# Reading a minibinder interface, one swap at a time

Our target is an Xcc1710-like domain-containing protein from Comamonadaceae.

Target sequence: MKLQADTPQPTSIIAYGEGWLQLPEHRYEQSVLLTSDGEHHVWACSSFEALTQQQMADLAVVARSAQVVLLGSGKRTRFPPAAWLRPFMAMQVGLESMDTAAACRTFNVLAGEGRKVVAALIVER

Starting binder: GIFKAFRKFLKKMRKKAKSPKAKTAVDAAEKILEANEGYGDPNDPDDIEMYRFLFQAVEAAVNQ

Every structure and every effect on binding here comes from computation rather than experiment.

## 1. N36→L

The N36→L mutant shows poorer predicted binding. On the binder's second helix, N36 rests against target A102 and hydrogen-bonds to target R105 and T106. Leucine's side chain cannot make those bonds, which may explain the loss, though the mutant's placement is too uncertain to inspect. The starting binder remains the parent.

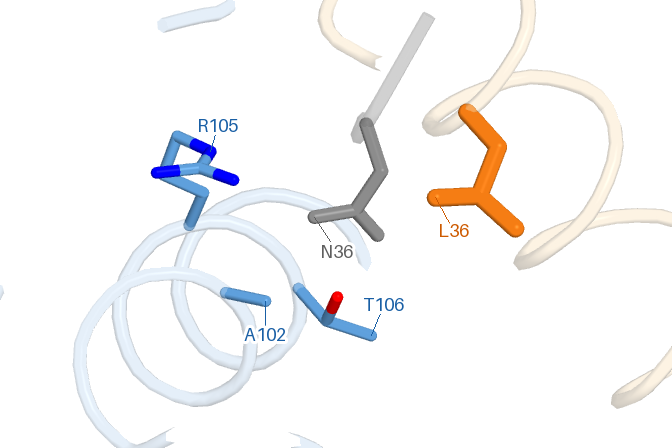
N36→L, with the old side chain in gray, the new one in orange, and target A102, R105 and T106 in blue. Here and below, any dashes link polar atoms that lie close in one sampled model; the description keeps to bonds found in a majority of the models.

## 2. A28→I

When introduced into this binder, A28→I greatly improves predicted binding. Alanine, on helix 2, only grazes target L110 and R115, whereas isoleucine packs against both and reaches target Q67 and V68. It probably fills space that alanine leaves empty. Binder D27 also gains a salt bridge to target R115, and binder I32 meets target M98. This becomes our parent.

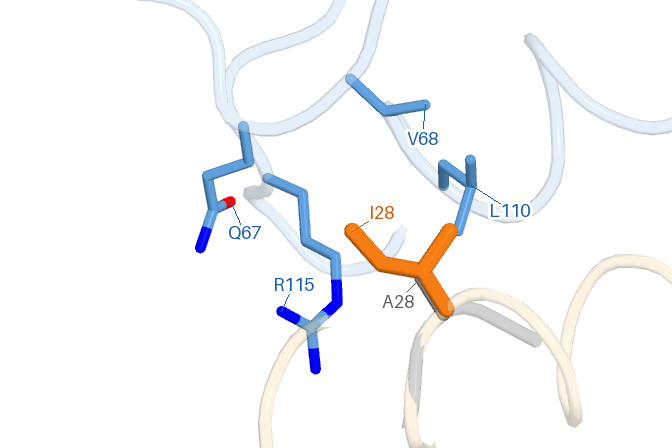
A28→I among target Q67, V68, L110 and R115.

## 3. Y39→E

Y39→E appears to have little effect on modelled binding. This loop tyrosine lies against target R105, and so does glutamate. You might expect a reward for pairing opposite charges, but no salt bridge emerges. We keep tyrosine.

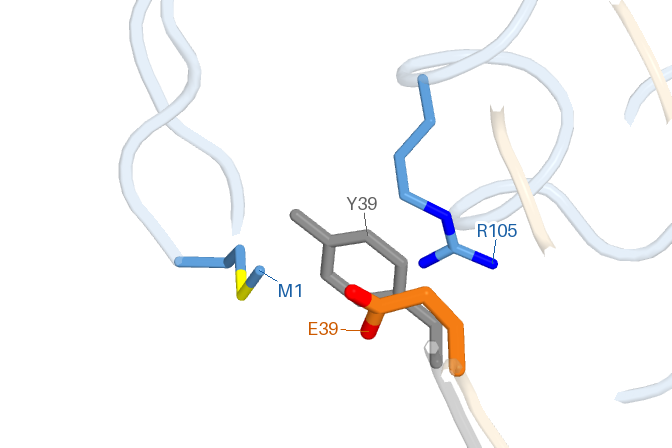
Y39→E with target M1 and R105.

## 4. K21→S

The K21→S mutant shows essentially unchanged binding in the prediction. From helix 2, lysine touches target Q92 and hydrogen-bonds to its backbone and side chain. Serine holds no lasting contact, so those bonds seem to be worth little. The parent stands.

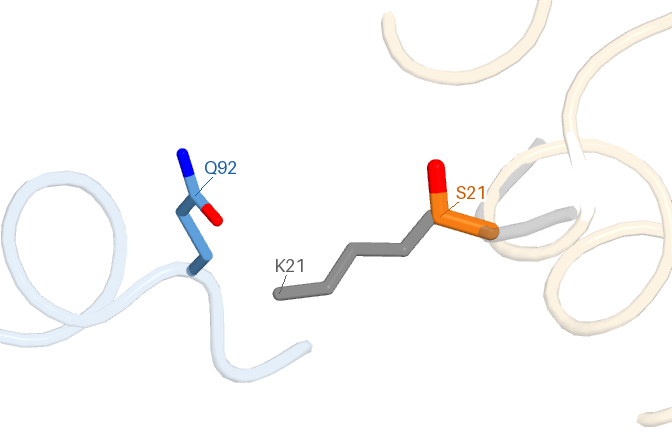
K21→S beside target Q92.

## 5. D46→E

Placed in helix 3, D46→E leaves computed binding about the same. Aspartate leans on target T77; the longer glutamate hydrogen-bonds to that residue's backbone, packs against target R76 and forms a salt bridge with it. Perhaps the cost of ordering a flexible side chain offsets these additions. We keep aspartate.

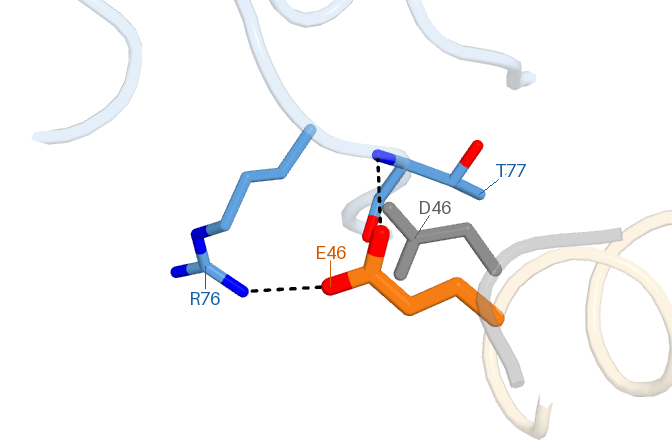
D46→E near target R76 and T77.

## 6. A35→Y

In the model, A35→Y appears to impair binding severely. This helix 2 alanine nestles against target R105 and V109, and tyrosine retains only V109. Binder N36 also loses target A102, and binder D46 loses target T77. The ring is probably too large for the space, and alanine stays.

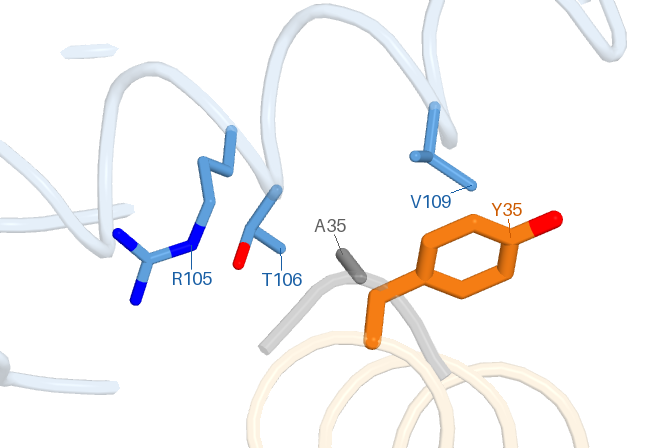
A35→Y facing target R105, T106 and V109.

## 7. N36→Q

The N36→Q mutant shows weaker computed binding. Like asparagine, glutamine touches target A102 and hydrogen-bonds to target R105 and T106, and binder A35 even gains contact with T106. The contacts don't explain the loss, although the extra methylene may strain the fit. We keep N36.

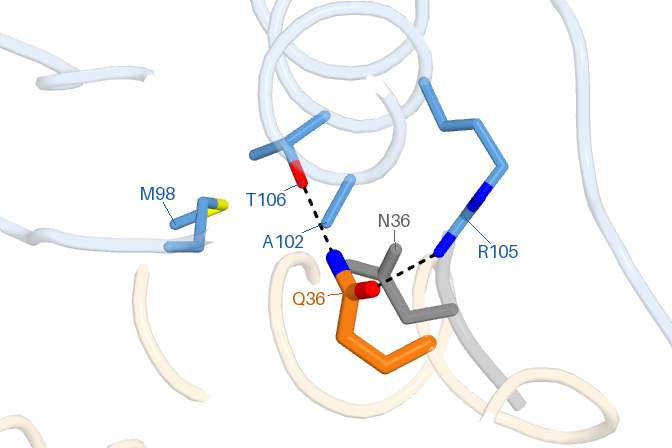
N36→Q with target M98, A102, R105 and T106.

## 8. D47→I

Introduced into the parent, D47→I improves predicted binding. Neither residue at this helix 3 position holds a steady target contact, and binder D46 loses its packing against target T77, so the contacts offer no direct explanation. In the starting complex, however, D47 lies near target D99, and removing its negative charge may ease repulsion. We carry I47 forward.

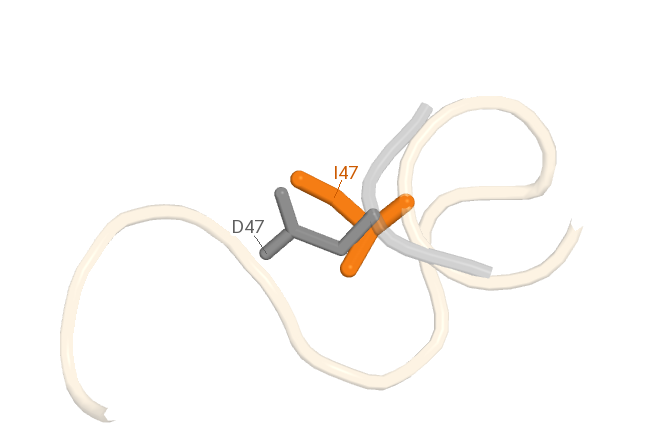
D47→I, with no target residue near enough to draw.

## 9. T24→W

T24→W appears to weaken modelled binding. Threonine, on helix 2, just brushes target Q67 and R115. Tryptophan packs against both and hydrogen-bonds to the Q67 backbone, but look at the price: binder I28 loses those same two partners. Among other adjustments, binder A35 loses its backbone hydrogen bond to target R105, and binder E34 approaches the like-charged target E113. The ring plausibly displaces better interactions than it makes, so threonine stays.

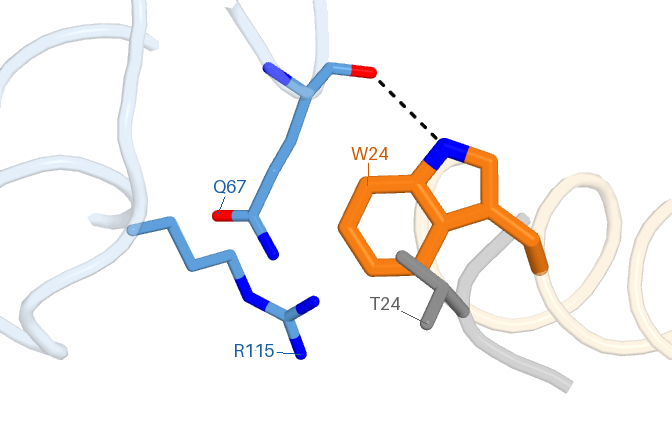
T24→W beside target Q67 and R115.

## 10. M50→L

The M50→L mutant is predicted to bind less well. Both side chains reach from helix 3 to target M98, and binder D46 regains target T77, so no lost partner accounts for the result. Unbranched, flexible methionine may simply follow this surface better. We retain it.

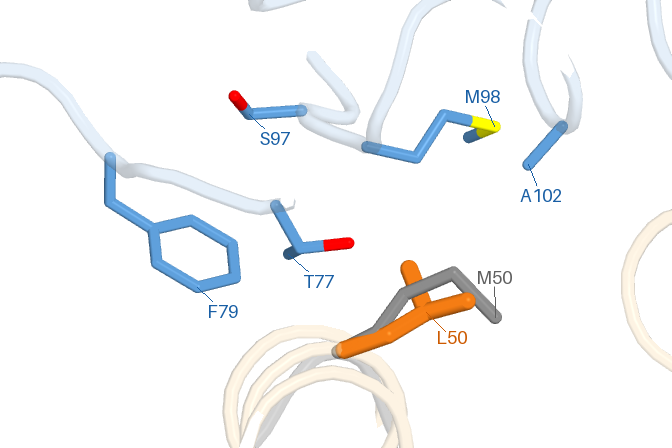
M50→L amid target T77, F79, S97, M98 and A102.

## 11. D46→Q

In this binder, D46→Q has no appreciable effect on predicted binding. The current parent's aspartate forms a salt bridge with target R76, which glutamine trades for a hydrogen bond to the backbone of target T77. The charge seems optional here, and the parent is unchanged.

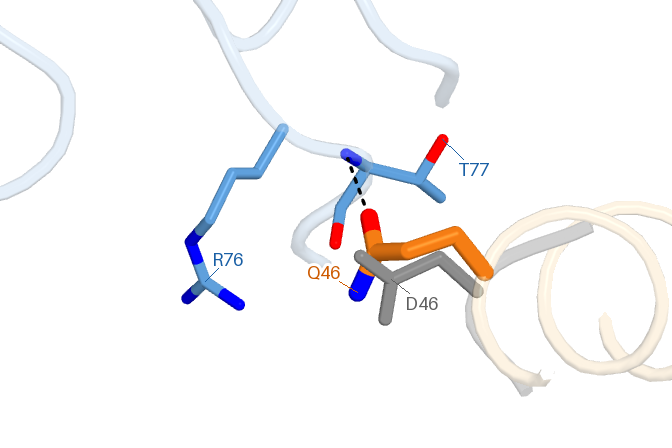
D46→Q alongside target R76 and T77.

## 12. L54→K

L54→K appears to impair binding in the calculation. Leucine, on helix 3, packs against target E96, and lysine makes a salt bridge there instead. Binder I47 picks up target T77, but helix 2 loosens: binder K31, I32 and A35 lose their packing against target V109, M98 and R105, respectively. The charge pair apparently cannot repay that, so we keep leucine.

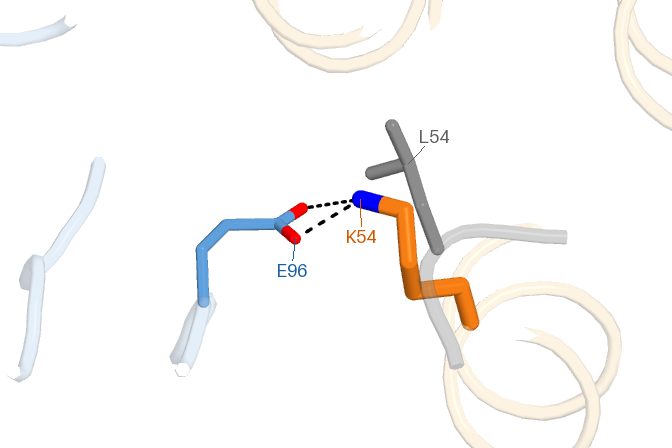
L54→K opposite target E96.

## 13. A35→E

The A35→E mutant shows far poorer predicted binding. Glutamate preserves the backbone hydrogen bond to target R105 and the contact with target V109, but no longer packs against R105. The binder shifts, and its E49 leaves target F79. As with tyrosine, the likely problem is size, even with a positive charge nearby. Alanine stays.

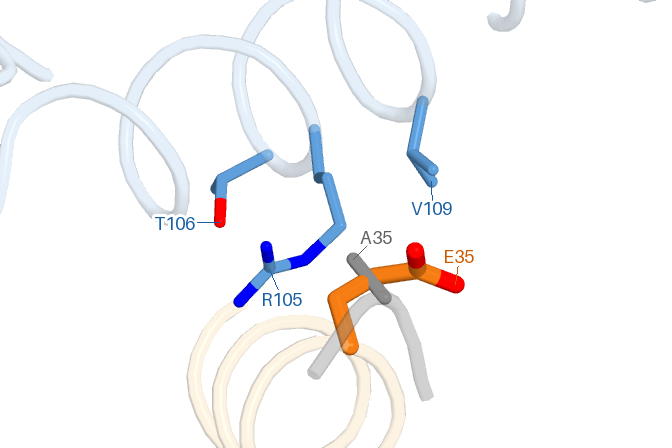
A35→E with target R105, T106 and V109.

## 14. D27→A

When we introduce D27→A, computed binding hardly moves. Aspartate on helix 2 forms a salt bridge with target R115, which alanine scarcely reaches. That bridge arrived with A28→I, so we can infer that it was not the main source of that gain. The parent keeps D27.

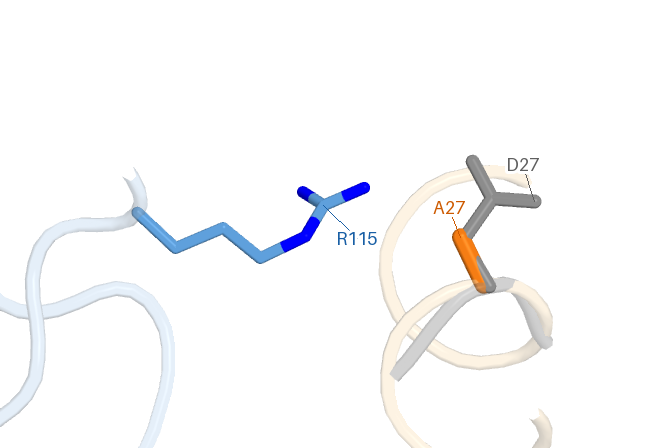
D27→A next to target R115.

## 15. N36→Q

N36→Q, now in the parent carrying I47, appears to reduce predicted binding sharply. Glutamine keeps asparagine's contact with target A102 and its hydrogen bond to target R105, but this time misses the bond to T106. Binder I32 loses target M98, while binder A35 and F53 gain target T106 and E96, respectively. The site seems to need an amide at just asparagine's reach, and N36 remains.

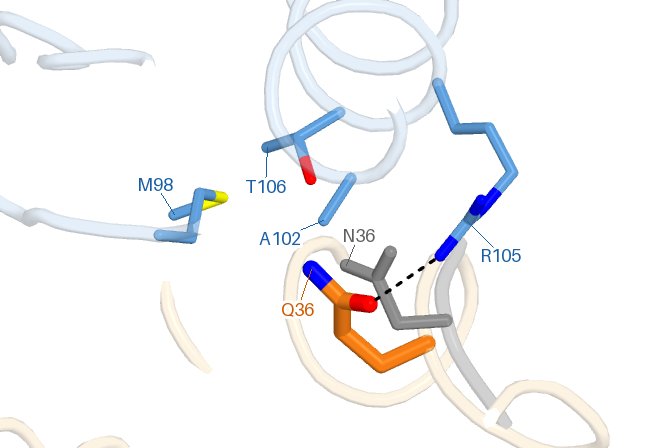
N36→Q among target M98, A102, R105 and T106.

## 16. Y39→R

The Y39→R mutant shows poorer modelled binding. Arginine lies against target R105 as tyrosine does, but brings two positive charges together. Since glutamate is tolerated here, repulsion is a reasonable reading. We stay with tyrosine.

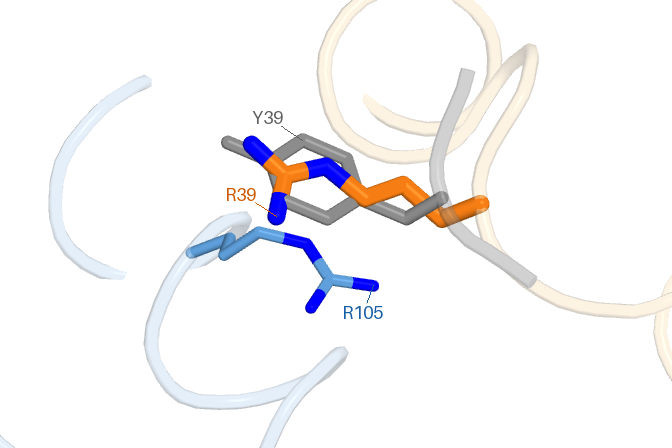
Y39→R beside target R105.

## 17. G40→Q

Introduced into the binder's loop, G40→Q greatly strengthens predicted binding. Glycine has no stable target contact, and glutamine only skims target A102, which hardly explains so large an effect. Elsewhere, binder T24, D46 and M50 gain packing against target Q67, T77 and F79, respectively, while binder F53 loses target L85. Replacing a flexible glycine may settle the loop and adjust both helices. This becomes the parent.

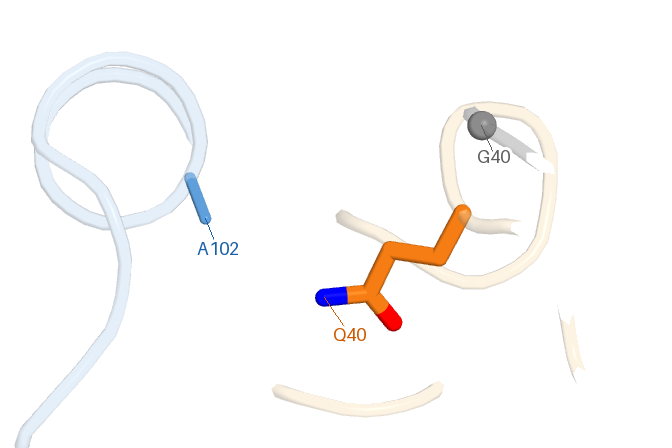
G40→Q near target A102.

## 18. N63→F

N63→F appears to leave computed binding where it is. Near the end of helix 3, neither side chain engages the target, so the ring presumably has nothing to bury itself against. We keep asparagine.

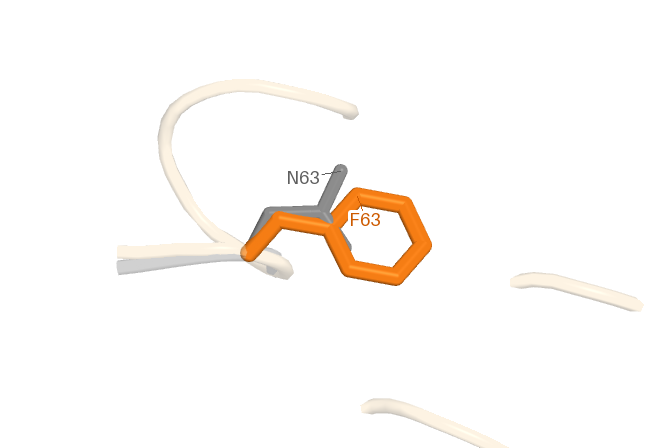
N63→F, with no target residue close enough to show.

## 19. T24→V

The T24→V mutant shows much the same predicted binding. Threonine and valine are similar in shape, and both rest against target Q67. Set beside tryptophan, this suggests that size matters more than the hydroxyl. The parent keeps T24.

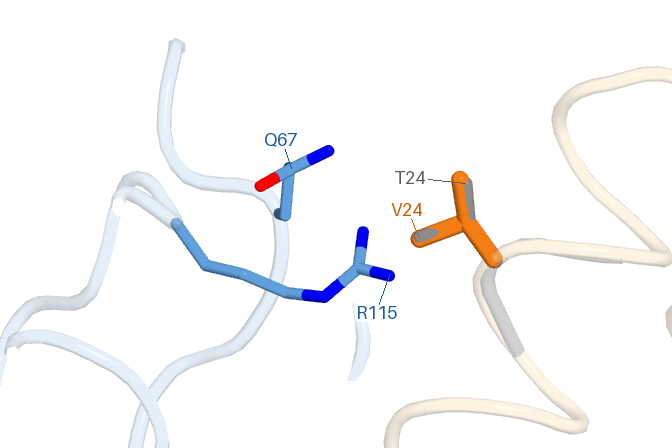
T24→V with target Q67 and R115.

## What this target wants

Our best design carries A28→I, G40→Q and D47→I. It has a confidently modelled interface and is predicted to bind far better than the start.

Final binder: GIFKAFRKFLKKMRKKAKSPKAKTAVDIAEKILEANEGYQDPNDPDIIEMYRFLFQAVEAAVNQ

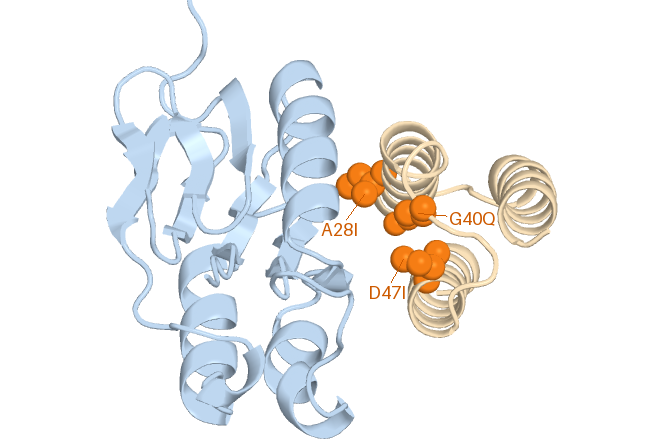
The final complex, with the target in pale blue, the binder in pale orange and the swapped side chains as orange spheres.

The predictions favor a closely fitted helix 2. That means a substantial hydrophobic side chain, isoleucine, at binder position 28 against target V68 and L110; a small alanine at 35 against target R105; and asparagine at 36, bonding to target R105 and T106. Binder K31 and I32 also line this face, though no swap tests them.

On binder helix 3, they favor methionine at 50 against target F79 and M98, leucine at 54 against target E96, and isoleucine over aspartate at 47. In the loop, they prefer glutamine to glycine at 40. Those last two preferences involve little or no direct contact.

They argue against bulk at binder positions 24 and 35, positive charge at 39 and 54, and even conservative replacements at 36 and 50. Positions 21, 27, 46 and 63 tolerate the swaps tried. Overall, the predictions favor preserving close packing and the N36 hydrogen bonds over adding salt bridges.